The target is a bacterial helix-turn-helix transcriptional regulator, possibly one domain of it; proteins of this family typically bind DNA. The binder is a nanobody, which meets its partner mainly through three variable loops, CDR1, CDR2 and CDR3. Numbering is sequential along each chain, not an antibody scheme.

Target sequence: MRYEIGPRLRHFRRLRGMSQKELAARIGVSSGRVSNWEQGINRPDADVLAALCRALCVSADELLDVRLNRDDLSEEERQLIARYRSRPSMQPAVRILLGMGRPEDGADAPAGRVRAADGADGP

Starting design: QVQLVESGGGSVQAGGSLRLSCAASGSISDIYYMGWYRQAPGKQRELVAAITSDGRTIYADFVKGRFTISRDNAKNTVYLQMNSLKPEDTAVYYCKALAESEDNPDEDISYWGQGTQVTVSS

This is the structural model for those sequences.
């Protein structure tokens, strides 16, 4: 079965409470283009995919439904990481419990989408 | 067409609570999303909380467990219970609904209420 971006685009757009017209306005395209993408008539190009990810507040791997084995986390592991990120005061204690080194100053912090996800516990 | 009527706004002291209501009427069978947005003076309108027809809830980060959205399907009404209110929650709160178009089922229509003022004094 072939991946179709249209249904996933529609899913995330509806989850963010945007009409097709509103999403189109946010990313600077016509609403007809958004409708065509969702129906599978056309597909977004790479530049537009980046704008879609920002407007929908989703990562590209979520939008494209791409999972690589090396980055595949269980739901429990994902929740642990999210809670760790949301509680900076507890991070040193957690690192001690896990036998890890000292916390970094944030120079190597992942591109932080944690803030956007803390209050939006998705499906 | 869909009409949305908000109620429950008002003034409270910091730490207080308010419950907003949004009643939907008209051609409501195709509504799949209802939510609350707010707009403070000089700021852009932002999502506060939303609920889908299948019961999923969405909350903005700044809510941090203080607000709860719920839906009464029999009354076609969504509620926003706002607890532990802060002065920065002062804004006009708008109800929004998304529905599938009856004429073009591949297109969505958004509906907005007129807004209700929430004012939180320090």
């Amino acid at each position: 079965m072939r991946y179709e971006i249209g249904p996933r685009l529609r899913h995330f757009r509806r989850l963010r409470g945007m009409s097709q017209k509103e999403l189109a306005a946010r990313i600077g395209v016509s609403s007809g283009r958004v409708s065509n993408w969702e129906q599978g008539i056309n597909r977004p190009d790479a530049d537009v995919l980046a704008a879609l990810c920002r407007a929908l507040c989703v990562s590209a791997d979520e939008l494209l439904d791409v999972r690589l084995n090396r980055d595949d986390l269980s739901e429990e592991e994902r929740q642990l990481i999210a809670r760790y990120r949301s509680r900076p005061s507890m991070q040193p204690a957690v690192r001690i419990l896990l036998g890890m080194g000292r916390p970094e100053d944030g120079a190597d912090a992942p591109a932080g989408r944690v803030r956007a996800a803390d209050g939006a516990d998705g499906p | 067409q869909v009409q949305l009527v908000e109620s429950g706004g008002g003034s409270v002291q910091a730490g207080g609570s308010l419950r907003l209501s949004c009643a939907a009427s008209g051609s409501i069978s195709d509504i799949y999303y209802m939510g609350w947005y707010r707009q403070a003076p000089g700021k852009q309108r932002e999502l506060v909380a939303a609920i889908t027809s299948d019961g999923r809830t969405i909350y903005a980060d700044f809510v941090k467990g203080r607000f709860t959205i719920s839906r009464d399907n029999a009354k076609n009404t969504v509620y926003l219970q706002m607890n532990s209110l802060k002065p920065e929650d002062t804004a006009v709160y708008y109800c929004k609904a998304l529905a599938e178009s009856e004429d073009n089922p591949d297109e969505d229509i958004s509906y907005w209420g007129q807004g209700t003022q929430v004012t939180v004094s320090s």

The starting design has no confidently predicted position on the target, so its contacts cannot be read residue by residue. Each trial below applies one or more swaps to the baseline, the best design so far. Structures and effects alike are computed, the effects by comparing a structure prediction model's view of each interface; nothing here is measured.

## Trial 1: p.Ile58Leu

p.Ile58Leu / the target: no effect predicted. The baseline stays as it is. Position 58 lies in the binder's CDR2, and the swap exchanges one greasy side chain for another of equal size. Neither version settles into a reliable pose, so the contacts cannot say more. The similarity of the two residues is probably reason enough for so small a change.

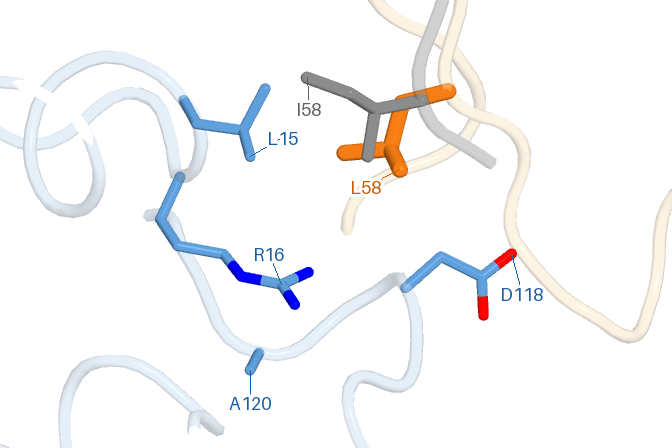
Close-up of p.Ile58Leu, with the old side chain in gray, the new one in orange, and the target's Leu15, Arg16, Asp118 and Ala120 in blue. These views use one predicted model apiece and draw its polar contacts as dashes; only those that persist from model to model count as bonds in the text.

## Trial 2: p.Tyr32Gly + p.Leu98Ser

p.Tyr32Gly + p.Leu98Ser is predicted to be unfavorable for binding, and the baseline is kept. The first swap strips an aromatic side chain from the binder's CDR1; the second replaces a greasy residue in CDR3 with a small polar one. Both take away bulk that could bury against a partner, which may be the cause. With no trustworthy pose before or after, and two swaps made together, the loss cannot be assigned to either.

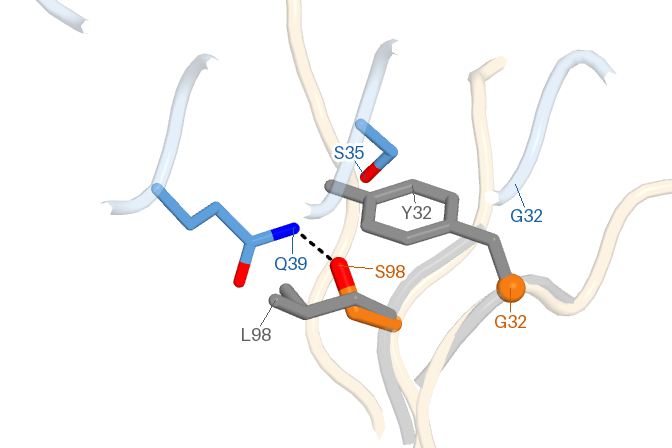
Close-up of p.Tyr32Gly + p.Leu98Ser, the old binder laid onto the new pose, with the target's Gly32, Ser35 and Gln39.

## Trial 3: p.Tyr33Ser

Flagging p.Tyr33Ser — probably tighter than the baseline, by prediction. The swap is carried forward. It replaces a large aromatic residue in the binder's CDR1 with a small polar one. The old side chain has no dependable contacts to compare. The new serine only grazes the target's Arg14 and Gly17, so it is hardly a strong anchor itself. Relief of crowding is a possible reason, but the contacts do not establish it.

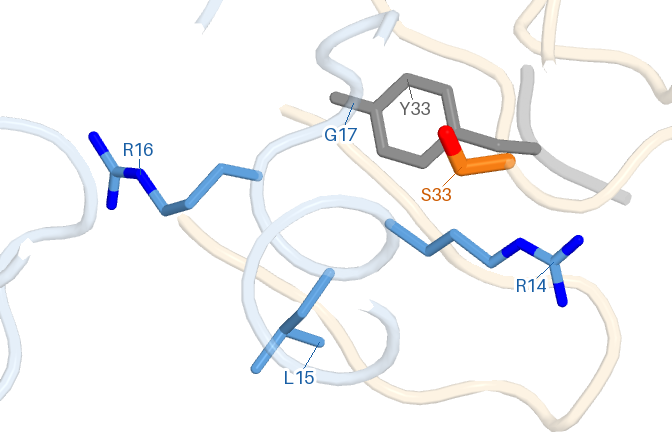
Close-up of p.Tyr33Ser, with the target's Arg14, Leu15, Arg16 and Gly17.

## Trial 4: p.Arg56Tyr + p.Asp106His

p.Arg56Tyr + p.Asp106His / the target: favorable, as predicted. Both swaps join the baseline. In CDR2, the binder's residue 56 lies against the target's Leu15 before and after; an aromatic ring probably suits that greasy leucine better than a charged arginine does. In CDR3, residue 106 keeps its contact with the target's Gln39 and its backbone hydrogen bond to Gln20, and its backbone gains another to Arg10.

The pose also shifts. The binder's Asp108 gains a salt bridge with the target's Arg10, while the binder's Tyr32 loses a hydrogen bond to Arg14. The gain belongs to the pair, since neither swap is tested alone.

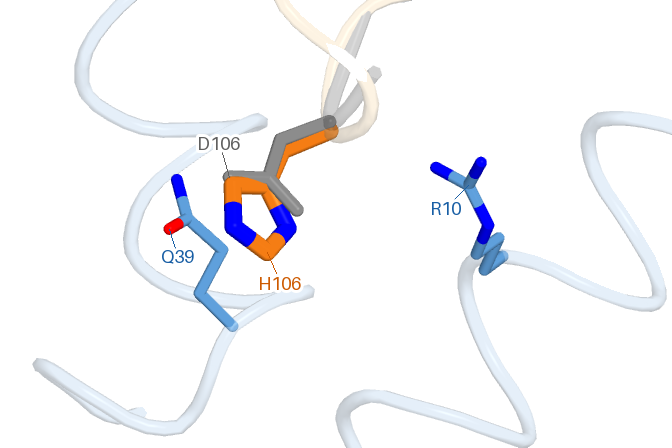
Close-up of p.Asp106His, with the target's Arg10 and Gln39.

## Trial 5: p.Ile58Phe + p.Leu98Gly + p.Pro105Leu

p.Ile58Phe + p.Leu98Gly + p.Pro105Leu is predicted to be strongly unfavorable for binding, and the baseline stands. Before the swaps, the binder's Ile58 rests on the target's Arg16, and Pro105 makes slight contact with Arg10. Leu98, in CDR3, covers more ground: the target's Arg14, Gly17, Met18 and Ser19.

Afterward the interface is no longer confidently placed. Glycine has no side chain to fill leucine's place, a likely contributor, but the three swaps are not separated.

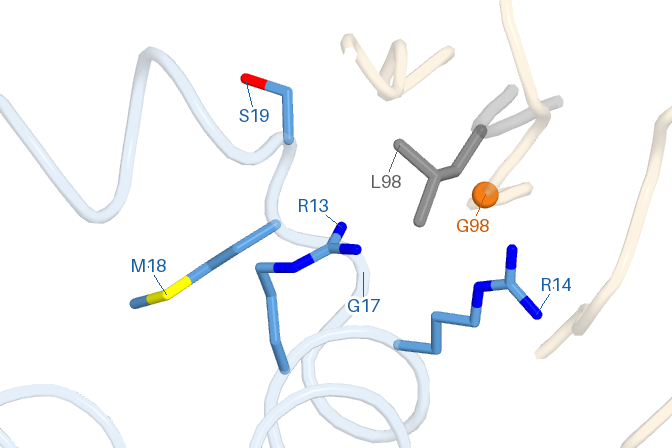
Close-up of p.Leu98Gly, with the target's Arg13, Arg14, Gly17, Met18 and Ser19.

## Trial 6: p.Ser33Phe

Flagging p.Ser33Phe — probably much looser than the baseline, by prediction. The swap is dropped. The binder's Ser33 touches the target's Arg14 and Gly17 only lightly, so little is lost with the serine itself. Phenylalanine is far larger, and the rest of this baseline may leave it no room; the predicted pose becomes unreliable. Here the swap is alone, so the loss is its own, at least in this surrounding sequence.

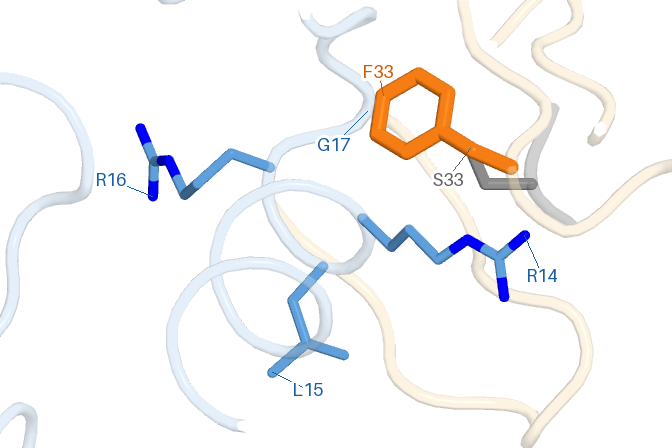
Close-up of p.Ser33Phe, the variant laid onto the earlier design's pose, with the target's Arg14, Leu15, Arg16 and Gly17.

## Trial 7: p.Tyr56His + p.Ser110Ala

p.Tyr56His + p.Ser110Ala / the target: no effect predicted. The baseline is unchanged. Histidine, also aromatic, still lies against the target's Leu15. In CDR3, the binder's Ser110 gives up its hydrogen bond to the target's Glu22, and the alanine makes only faint contact with Ser19 and Glu22. That bond may therefore count for little, though a small cost could be hidden by the other swap.

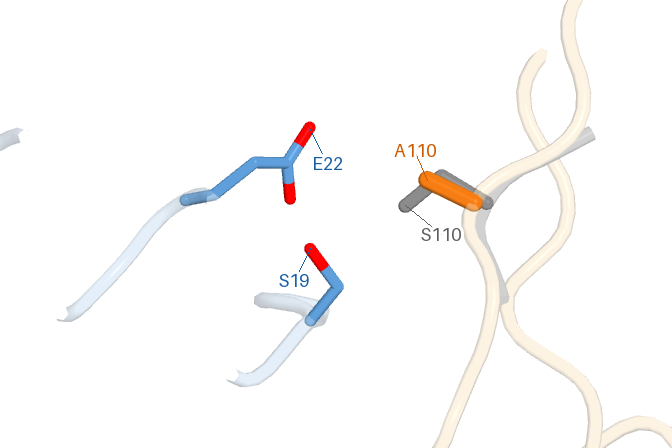
Close-up of p.Ser110Ala, with the target's Ser19 and Glu22.

## Trial 8: p.Ser33Arg + p.Glu100Ala + p.His106Asp

p.Ser33Arg + p.Glu100Ala + p.His106Asp is predicted to be strongly unfavorable for binding, and the baseline holds. Ser33 starts lightly against the target's Arg14 and Gly17, and Glu100 lightly against Arg10 and Arg14. His106 starts with its backbone bonded to Arg10 and Gln20 and its side chain near Gln39. None of these contacts can be placed with confidence afterward.

Two of the swaps make the binder more positive near the target's arginines, where like charges would repel. That is a plausible reason, but the shares of the three swaps remain unknown.

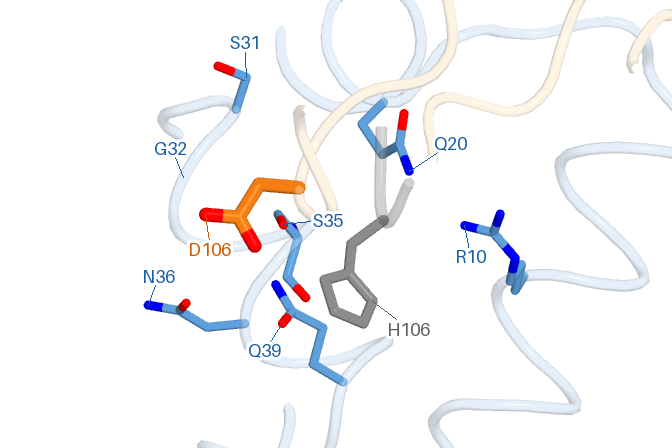
Close-up of p.His106Asp, the variant laid onto the earlier design's pose, with the target's Arg10, Gln20, Ser31, Gly32, Ser35, Asn36 and Gln39.

## Trial 9: p.Glu102Arg

Flagging p.Glu102Arg — probably indistinguishable from the baseline, by prediction. The baseline stays. The swap reverses a charge in the binder's CDR3, a drastic change on paper. Yet neither glutamate nor arginine has a lasting contact with the target, which probably explains why the reversal goes unnoticed.

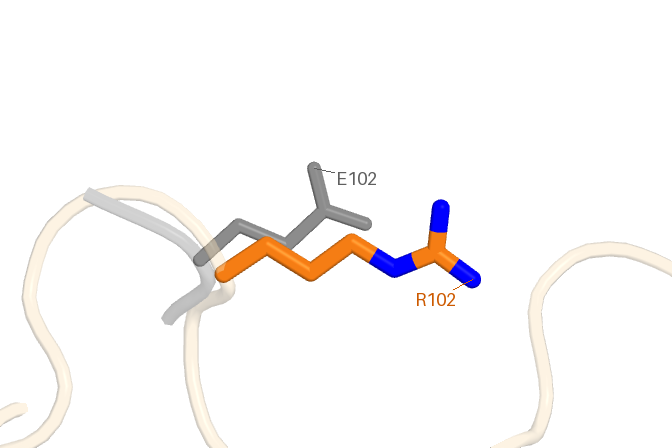
Close-up of p.Glu102Arg, with no target residue near enough to draw.

## Trial 10: p.Tyr56Asn + p.Ser110Val

p.Tyr56Asn + p.Ser110Val / the target: strongly unfavorable, as predicted. Neither swap is kept. The binder's Tyr56 lies against the target's Leu15, and Ser110 bonds to Glu22; both contacts vanish from any reliable pose. Asparagine is polar and lacks an aromatic ring, so it is probably a poorer partner for leucine than tyrosine or histidine. Valine at 110 may also do harm, and the pair cannot be untangled.

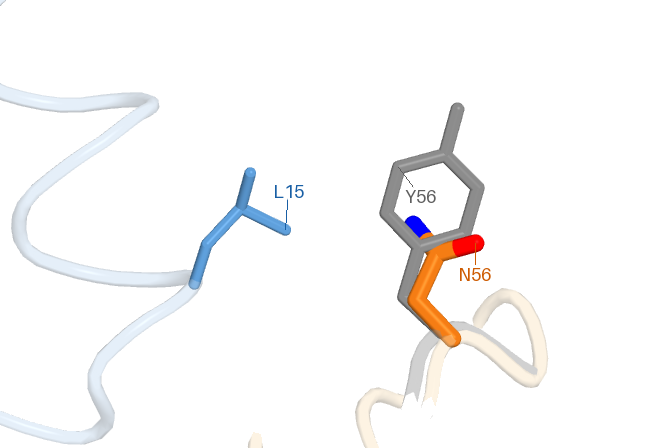
Close-up of p.Tyr56Asn, the variant laid onto the earlier design's pose, with the target's Leu15.

## Trial 11: p.Ile58Leu

p.Ile58Leu is predicted to be neutral for binding, and the baseline is retained. This is the swap of trial 1, now made where the pose can be read. Isoleucine and leucine both rest on the target's Arg16. Their similar size and greasiness probably make them interchangeable here.

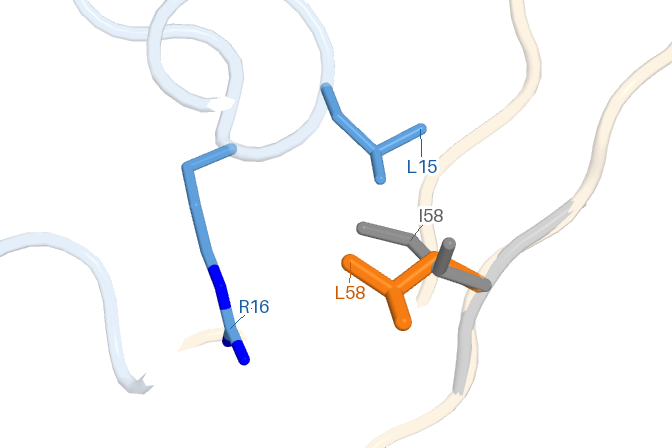
Close-up of p.Ile58Leu, the old binder laid onto the new pose, with the target's Leu15 and Arg16.

## Trial 12: p.Asp108Tyr

Flagging p.Asp108Tyr — probably much looser than the baseline, by prediction. The swap is rejected. In CDR3, the binder's Asp108 forms salt bridges with the target's Arg10, Arg13 and Arg14, and its backbone bonds to Gln20. Tyrosine carries no negative charge to answer those arginines, which likely explains the loss. As a single swap, it isolates the effect of replacing this aspartate with tyrosine.

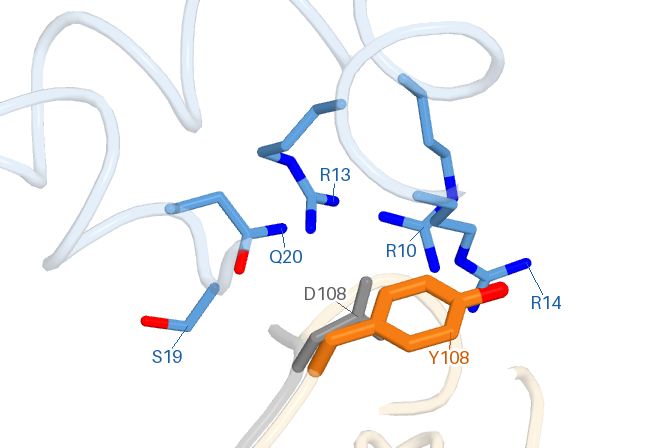
Close-up of p.Asp108Tyr, the variant laid onto the earlier design's pose, with the target's Arg10, Arg13, Arg14, Ser19 and Gln20.

## Trial 13: p.Thr52Ser + p.Leu98Asp + p.Asp108Ser

p.Thr52Ser + p.Leu98Asp + p.Asp108Ser / the target: strongly unfavorable, as predicted. The baseline remains. Three contacts are at stake: the binder's Thr52 against the target's Leu15, Leu98 against Arg14, Gly17, Met18 and Ser19, and Asp108 with its arginines and Gln20. None survives in a confident pose. Trial 12 makes the missing charge at 108 a likely contributor; the other two swaps cannot be judged separately.

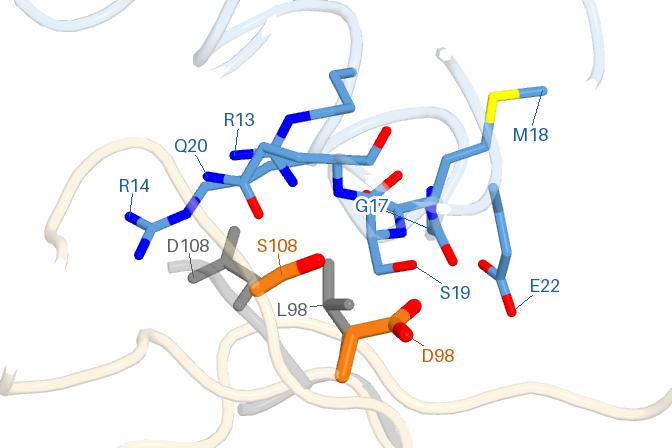
Close-up of p.Leu98Asp + p.Asp108Ser, the variant laid onto the earlier design's pose, with the target's Arg13, Arg14, Gly17, Met18, Ser19, Gln20 and Glu22.

## Trial 14: p.His106Ile + p.Asp108Pro + p.Ser110Ala

p.His106Ile + p.Asp108Pro + p.Ser110Ala is predicted to be strongly unfavorable for binding, and the baseline is untouched. The swaps fall close together in CDR3, where His106 meets the target's Arg10, Gln20 and Gln39, Asp108 meets Arg10, Arg13, Arg14 and Gln20, and Ser110 meets Glu22. The confident pose is lost. Proline, like tyrosine and serine at 108, has no charge to offer the arginines, again a likely part of the cause. The contribution of the other swaps is unresolved.

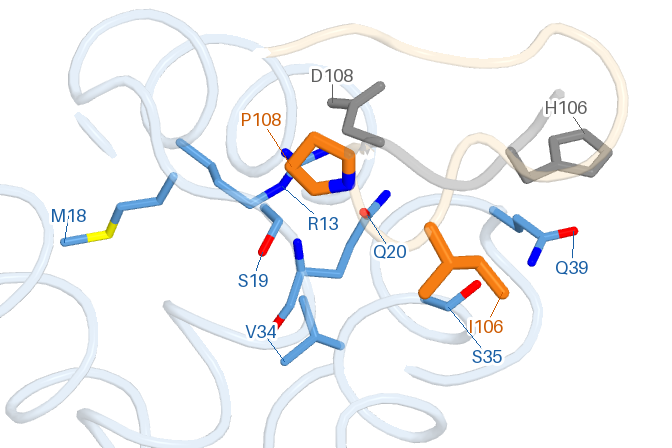
Close-up of p.His106Ile + p.Asp108Pro, the variant laid onto the earlier design's pose, with the target's Arg13, Met18, Ser19, Gln20, Val34, Ser35 and Gln39.

## Trial 15: p.Tyr32Asn + p.Ser33Phe + p.Ile58Leu

Flagging p.Tyr32Asn + p.Ser33Phe + p.Ile58Leu — probably tighter than the baseline, by prediction. All three swaps are carried forward. Asn32 stays against the target's Arg14, as Tyr32 does. Phe33 now lies on the target's Leu15, Arg16 and Gly17, where serine has only light contact with Arg14 and Gly17. Leu58 touches Leu15 and Arg16 lightly, and the binder's Asp108 loses its salt bridge with Arg10.

The same phenylalanine fails alone in trial 6, so its value seems to depend on its companions. The smaller Asn32 may make room for it, but no trial tests that directly.

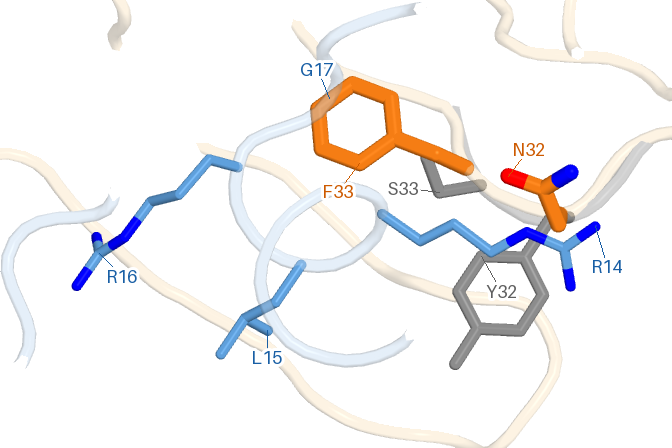
Close-up of p.Tyr32Asn + p.Ser33Phe, the old binder laid onto the new pose, with the target's Arg14, Leu15, Arg16 and Gly17.

## Trial 16: p.Asp54Glu

p.Asp54Glu / the target: no effect predicted. The baseline is not replaced. Asp54, in the binder's CDR2, has no lasting contact with the target; the longer glutamate just reaches His11. Meanwhile, the backbone bond from the binder's His106 to the target's Arg10 disappears. The charge is the same, and so slight a new contact probably adds little.

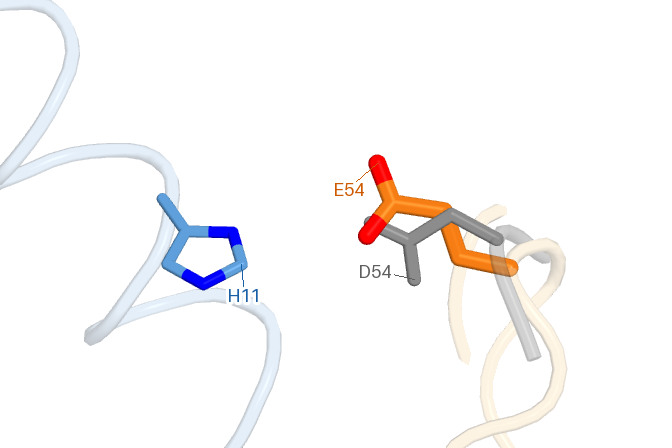
Close-up of p.Asp54Glu, with the target's His11.

## The best design

The best design overall is the one from trial 15. Relative to the start it carries p.Tyr32Asn, p.Tyr33Phe, p.Arg56Tyr, p.Ile58Leu and p.Asp106His, and it is predicted to be far better, with moderate confidence in its interface.

Final design: QVQLVESGGGSVQAGGSLRLSCAASGSISDINFMGWYRQAPGKQRELVAAITSDGYTLYADFVKGRFTISRDNAKNTVYLQMNSLKPEDTAVYYCKALAESEDNPHEDISYWGQGTQVTVSS

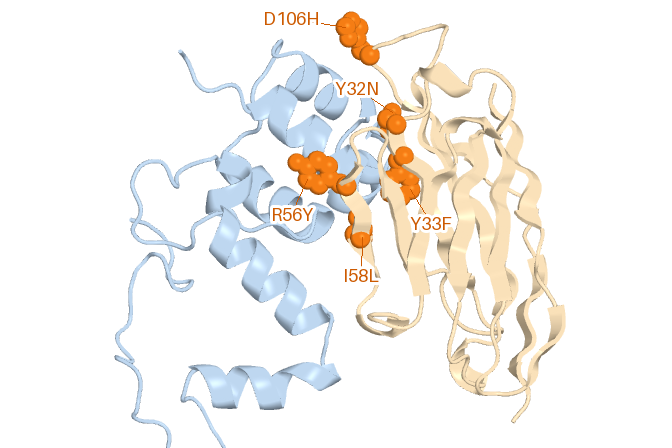
The whole final complex, with the target in pale blue, the binder in pale orange, and the side chains that differ from the start as orange spheres.

## What this target wants from a binder

The predictions favor a binder that brings negative charge to the target's arginines and greasy or aromatic surface to Leu15 and the turn beside it.

Asp108 is the clearest requirement: it pairs with Arg13 and Arg14 in the final model, and every uncharged replacement accompanies a large predicted loss, one of them as a lone swap. Glu100 also pairs with Arg14, though its removal is tested only in a group. Lys96, never varied, complements this with a salt bridge to the target's Glu22 and a hydrogen bond to the backbone of Gly17.

Position 98 seems to want a greasy side chain: serine, glycine and aspartate all appear in losing combinations, though never alone. Position 56 favors an aromatic residue against Leu15. Position 33 can use phenylalanine, but only in a suitable setting. Leucine and isoleucine serve equally at 58. His106 belongs to a favorable pair, and the groups that replace it do badly, without proving its own worth.

Positions 54 and 102 tolerate the changes tried. The hydrogen bond from Ser110 looks dispensable, with some doubt. What the predictions advise against is losing the acid at 108, adding positive charge near the arginines, or placing bulk in CDR1 without checking its neighbors.